A binder at this site on the bacterial plasmid stabilization protein had to satisfy mixed chemistry: an acidic loop, a sheet with exposed hydrophobic side chains, and a helix carrying both charges. All binding effects here were estimated from modeled structures, and none was tested experimentally.

Target: MSNFRIFETDEFKKKLDKLSAKNRKLITSKLKDYVYPQLKENPFWGTNVKKLNEYDPDTWRYRMGKYRIFYSIGKEDDIIYILTIEARKDAYKKKG

Starting nanobody, numbered sequentially like the target: QVQLVESGGGLVQPGGSLRLSCAASGRGKIPLSVNWVRQPPGKGLEWVSGILLPTGSTVYADSVEGRFTIIRDNDKKMVYLQMTSLKTEDTAVYYCAKDKDGGISRGRGLDSEGQGTQVTVSS

Initially, binder Ile30 and Leu32 in CDR1 paired their backbone with the target's loop at Glu54 and Asp56. CDR2 covered target Phe70, Leu83 and Thr84 on the sheet, and CDR3 reached target Ser72.

For the variant combining isoleucine 30 to proline, leucine 52 to isoleucine and serine 57 to glutamate, predicted binding strength shrank. No reliable pose emerged. Proline may have disrupted the backbone pairing, or glutamate may have fitted poorly where serine had hydrogen-bonded to target Lys15, Thr84 and Glu86.

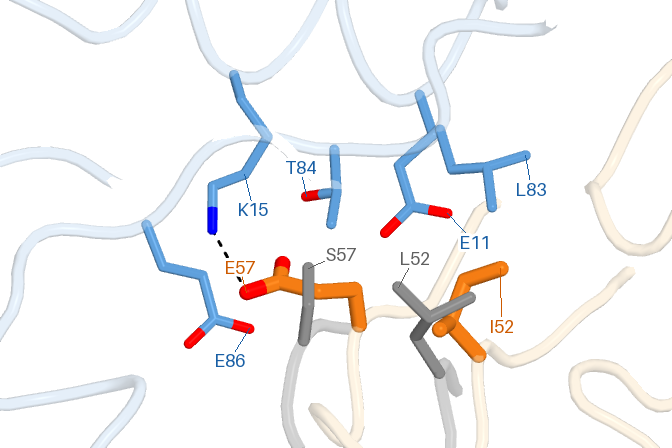
Serine 57 to glutamate and leucine 52 to isoleucine (old gray, new orange), with target Lys15, Leu83 and Glu86 (blue). Only one of the repeated predictions is pictured each time, with dashes for its possible hydrogen bonds; the text counts only contacts that most of the models share.

Introducing threonine 55 to valine left predicted affinity about unchanged, so threonine stayed. Both similarly shaped side chains rested against target Phe70 and Glu86, suggesting the hydroxyl contributed little.

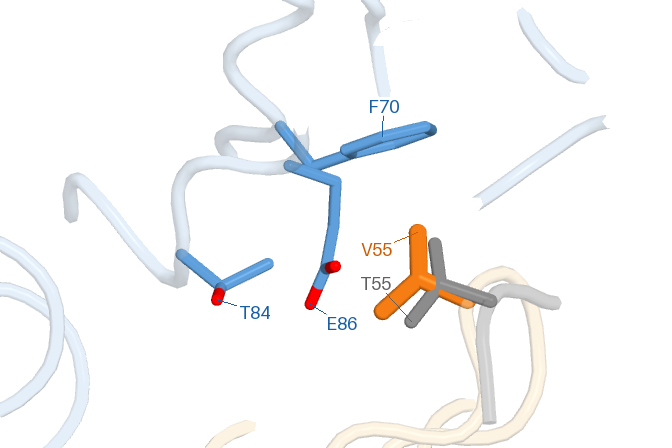
Threonine 55 to valine, with target Phe70 and Glu86.

Versus the working design, aspartate 101 to leucine was predicted to bind better and was kept. The backbone hydrogen bond to target Ser72 survived, and leucine added contact with target Tyr81. That packing, or removing a charge near an acidic surface, probably helped.

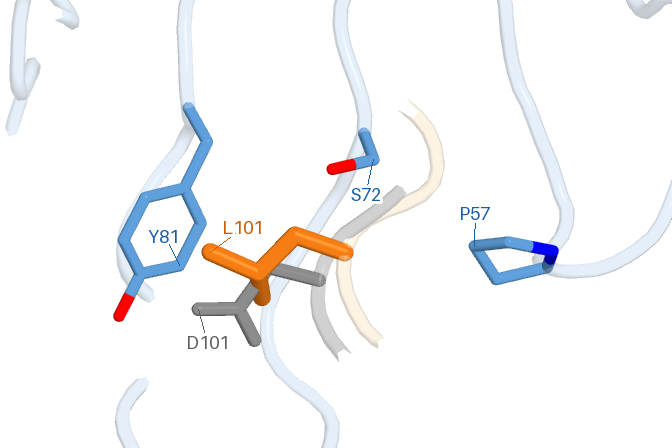
Aspartate 101 to leucine, with target Ser72 and Tyr81.

For leucine 32 to histidine with proline 54 to isoleucine, computed binding was lower. Histidine traded target Tyr55 for Pro57 and Leu83, while isoleucine additionally reached target Thr59 and Phe70. Burying a polar ring or losing proline's rigidity may have outweighed the new contacts.

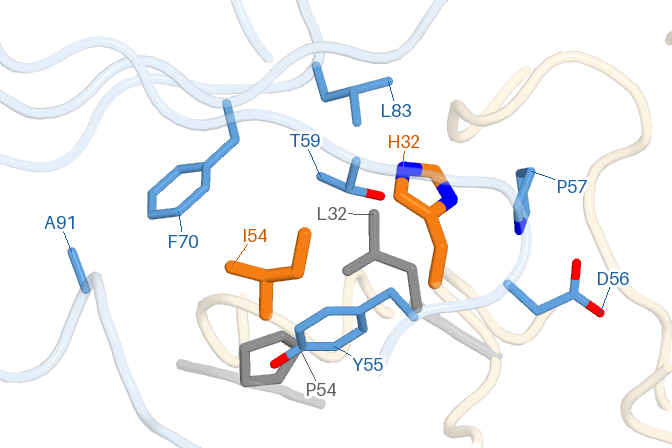
Leucine 32 to histidine and proline 54 to isoleucine, with target Tyr55, Thr59 and Phe70.

Together, proline 31 to lysine, proline 54 to methionine and valine 59 to lysine seemed to hurt predicted binding badly. Binder Pro54 had touched target Tyr55, and binder Val59 target Glu11. The variant could not be placed confidently, leaving the cause unresolved.

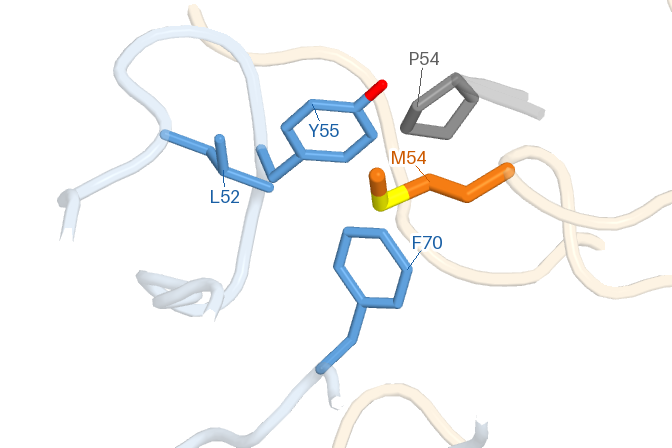
Proline 54 to methionine, with target Tyr55 and Phe70.

For the isoleucine 30 to valine variant, modeled binding strength persisted, and isoleucine stayed. Valine preserved the backbone bonds to target Glu54 and Asp56 and the contact with Tyr55, so the extra methyl group looked dispensable.

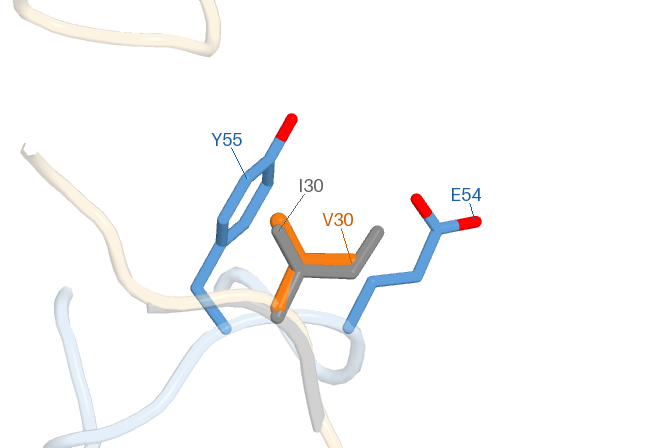
Isoleucine 30 to valine, with target Glu54 and Tyr55.

Introducing proline 54 to glycine and leucine 101 to tryptophan decreased predicted affinity. The pose was uncertain, but glycine could have loosened CDR2 beside target Tyr55, or tryptophan crowded target Tyr81.

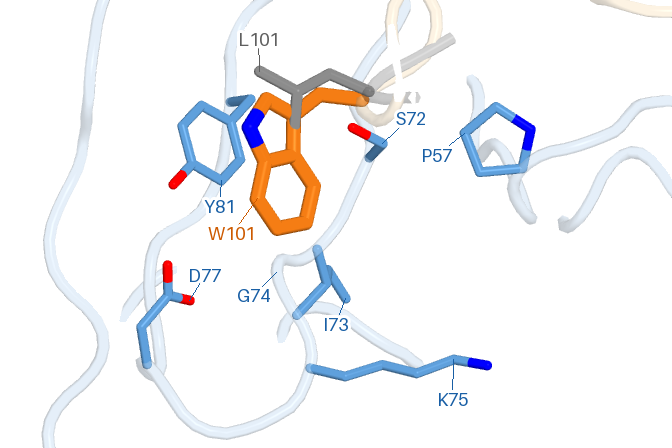
Leucine 101 to tryptophan, with target Ser72 and Tyr81.

Versus the working design, leucine 53 to methionine, threonine 55 to arginine and leucine 101 to valine together bound better in the model, and all were kept. Methionine settled against target Tyr55, which leucine had only grazed. Arginine added a hydrogen bond to the target's Ala87 backbone, despite nearby positive Arg68, and valine preserved leucine's contacts. Binder Val2 also gained a hold on target Asp56, while binder Lys29 exchanged loop packing for a bond to target Asn53. No single mutation could be credited.

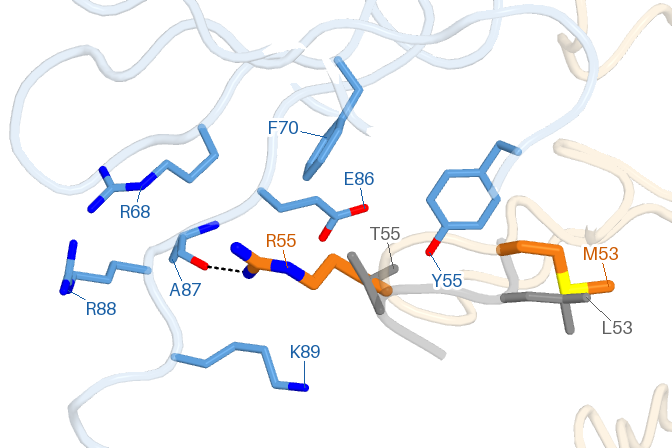
Threonine 55 to arginine and leucine 53 to methionine, with target Tyr55, Arg68 and Ala87.

For lysine 29 to phenylalanine with valine 101 to methionine, expected binding was far lower, with no dependable pose. A phenyl ring cannot replace lysine's hydrogen bond to the target's Asn53 backbone, though methionine may also have contributed.

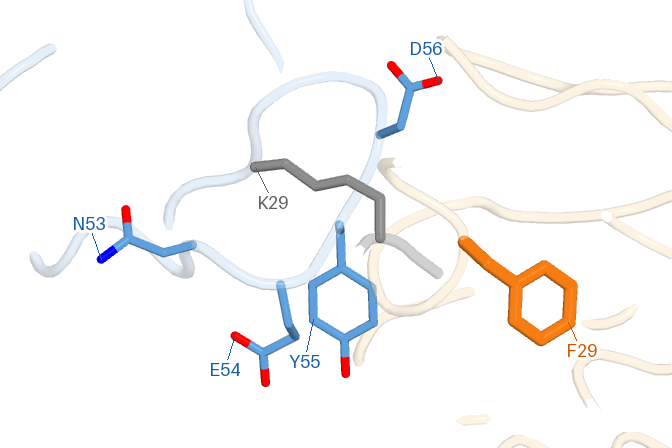
Lysine 29 to phenylalanine, overlaid on the earlier pose, with target Asn53 and Glu54.

Arginine 55 to valine plus valine 101 to asparagine seemed to help predicted binding, and both were carried forward. Binder Val55 lay against target Phe70, Thr84 and Glu86, giving up the Ala87 bond but plausibly relieving repulsion from Arg68. Asparagine retained the contacts with target Ser72 and Tyr81. Meanwhile, binder Leu32 and Met53 eased off target Tyr55, and binder Ser57 lost its bond to target Lys15.

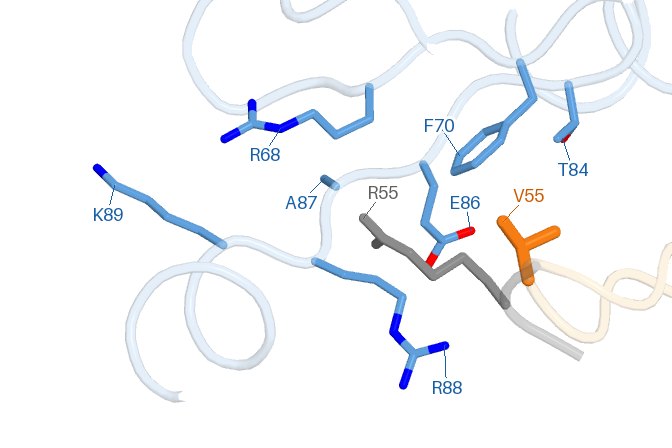
Arginine 55 to valine, with target Arg68, Phe70 and Thr84.

For the variant pairing isoleucine 30 to asparagine with leucine 32 to proline, predicted binding strength shrank sharply. No trustworthy pose was found. Both original residues had bonded to the target's Asp56 backbone, and proline, lacking an amide hydrogen, may have broken that pairing.

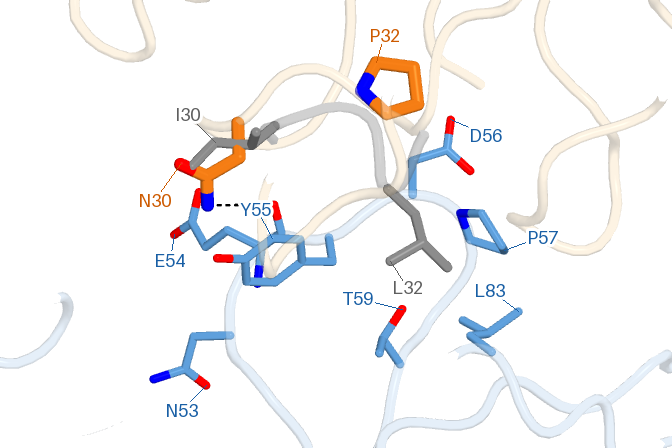
Isoleucine 30 to asparagine and leucine 32 to proline, with target Glu54, Tyr55 and Asp56.

Introducing proline 31 to valine, serine 57 to phenylalanine and asparagine 101 to proline greatly decreased computed affinity and left the placement uncertain. The new proline might have disturbed the backbone bond to target Ser72, and phenylalanine might have crowded target Lys15 and Thr84.

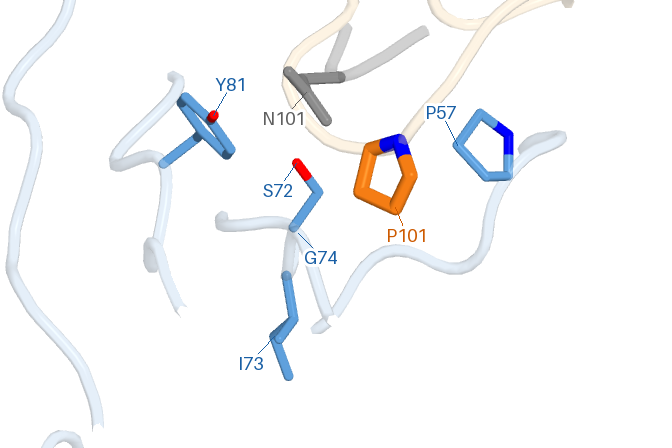
Asparagine 101 to proline, with target Ser72 and Tyr81.

Versus the working design, asparagine 101 to leucine alone was predicted to bind far worse. Its contacts with target Ser72 and Tyr81 persisted and did not explain the drop. Elsewhere contacts shifted both ways, with binder Leu32 leaving target Leu83 for Tyr55 and binder Pro54 leaving target Phe70. Leucine had earlier beaten aspartate, so its value apparently depended on what it replaced and perhaps on the surrounding sequence.

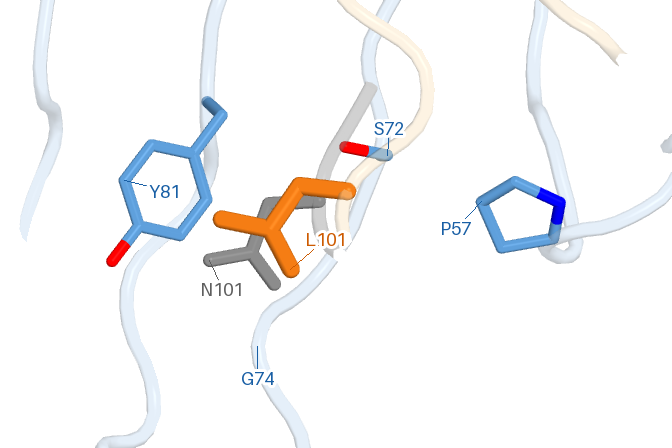
Asparagine 101 to leucine, with target Ser72 and Tyr81.

For serine 57 to aspartate with glycine 103 to leucine, modeled binding was higher, and both joined the working design. Where serine had made only glancing contact, aspartate formed a salt bridge with target Lys15 and a hydrogen bond to Thr84. Leucine reached target Tyr81, whereas glycine had lacked a steady partner, and binder Val59 regained target Glu11. Charge pairing, hydrophobic burial or both could have been responsible.

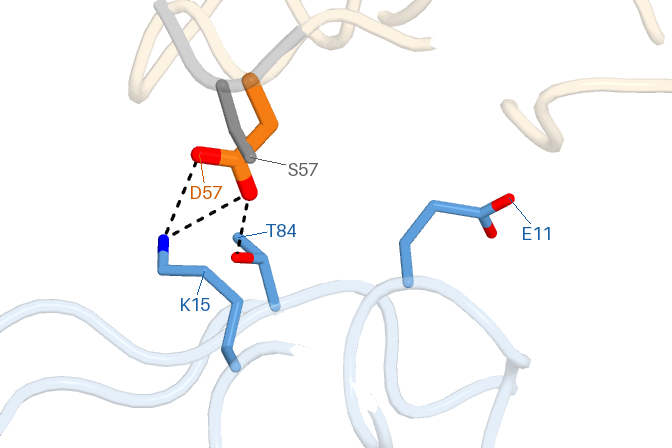
Serine 57 to aspartate, with target Lys15 and Thr84.

Valine 55 to leucine plus asparagine 101 to glutamine seemed binding-neutral in the prediction and was not adopted. Each side chain grew by a carbon but kept its chemistry and partners, suggesting some spare room.

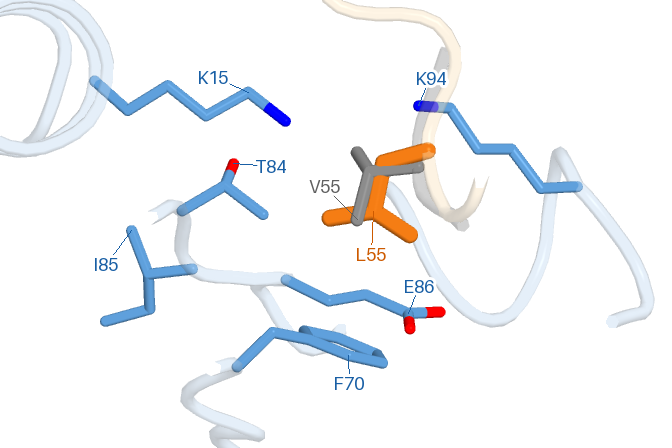
Valine 55 to leucine, with target Phe70, Thr84 and Glu86.

For the variant with proline 31 to leucine, aspartate 99 to phenylalanine and leucine 103 to arginine, expected binding strength fell steeply. Arginine touched target Phe7 as well as Tyr81, but phenylalanine found no steady partner and leucine only brushed target Asp56. Binder Val2 lost target Asp56 and binder Ile30 stopped packing against target Glu54, hinting at a loosened grip on the loop.

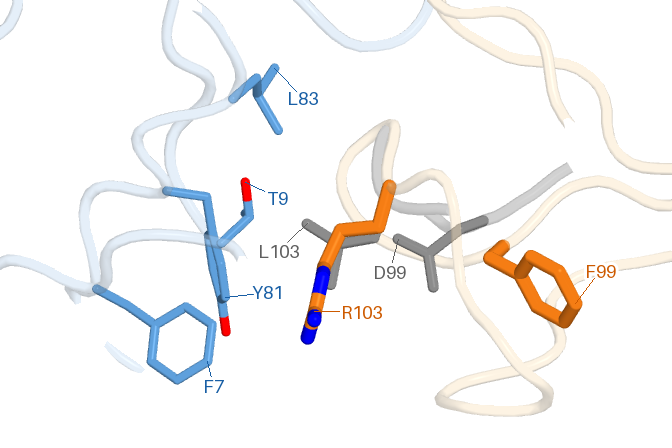
Leucine 103 to arginine and aspartate 99 to phenylalanine, with target Phe7 and Tyr81.

Introducing leucine 32 to tyrosine, methionine 53 to tyrosine and proline 54 to phenylalanine greatly decreased predicted affinity. Binder Tyr32 and Phe54 still met the target, but binder Leu52 slid from target Leu83 and Thr84 to Glu11, and binder Asp57 approached the like charge of target Glu86. The bulky rings probably displaced CDR2.

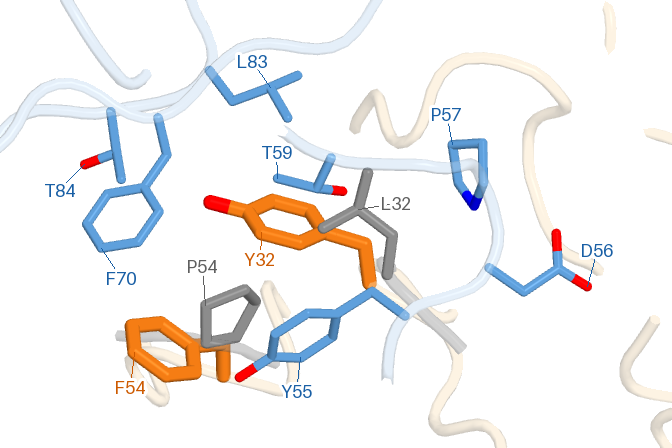
Leucine 32 to tyrosine and proline 54 to phenylalanine, with target Tyr55, Phe70 and Leu83.

Versus the working design, proline 54 to tryptophan with glycine 102 to tryptophan was computed to bind far worse, without a convincing pose. Proline had nestled against target Tyr55 and Phe70, and glycine had skimmed target Pro57 and Leu83. Either spot may have been too tight for an indole.

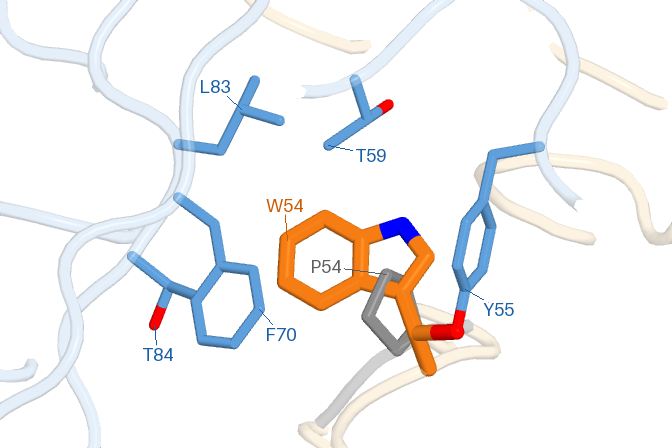
Proline 54 to tryptophan, with target Tyr55 and Phe70.

For methionine 53 to arginine with asparagine 101 to leucine, predicted binding was far lower. Neither position changed partners, although binder Lys29 swapped its bond to target Asn53 for a salt bridge with Asp58, and some loop packing disappeared. Since this leucine had already hurt alone, arginine was not necessarily at fault.

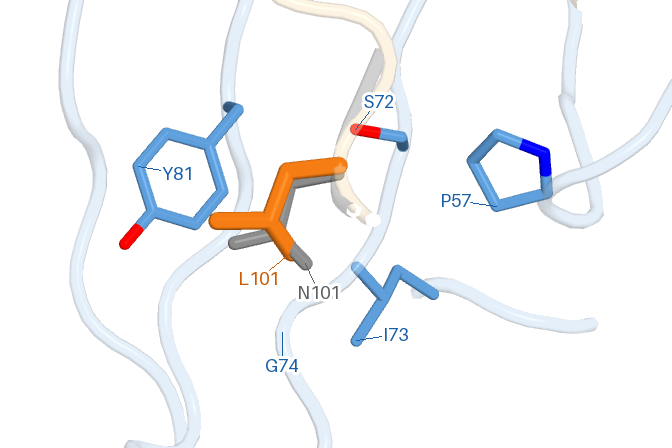
Asparagine 101 to leucine, with target Pro57, Ser72 and Tyr81.

The best design overall carried leucine 53 to methionine, threonine 55 to valine, serine 57 to aspartate, aspartate 101 to asparagine and glycine 103 to leucine. It was predicted to bind far better than the start, with a confidently modeled interface.

Final sequence: QVQLVESGGGLVQPGGSLRLSCAASGRGKIPLSVNWVRQPPGKGLEWVSGILMPVGDTVYADSVEGRFTIIRDNDKKMVYLQMTSLKTEDTAVYYCAKDKNGLISRGRGLDSEGQGTQVTVSS

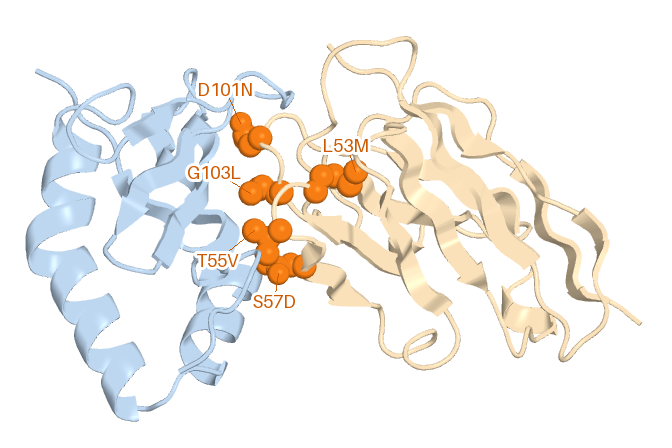
The final complex, with the target pale blue, the binder pale orange and mutated side chains as orange spheres.

Overall, the predictions favored a CDR1 paired backbone to backbone with the target's acidic loop, using lysine at binder position 29, isoleucine or valine at 30 and leucine at 32. In CDR2 they favored Leu52 on the sheet, compact Pro54 against target Tyr55 and Phe70, a modest uncharged residue at 55, and Asp57 facing target Lys15. In CDR3 they preferred a neutral amide at 101, its backbone bonded to target Ser72, and Leu103 on target Tyr81. They disfavored prolines at backbone-bonding positions, aromatic bulk at binder positions 32, 54 and 102, and replacing binder Asn101 with leucine. Most of these preferences came from combined mutations, so the single changes at binder positions 30, 55 and 101 gave the firmest evidence.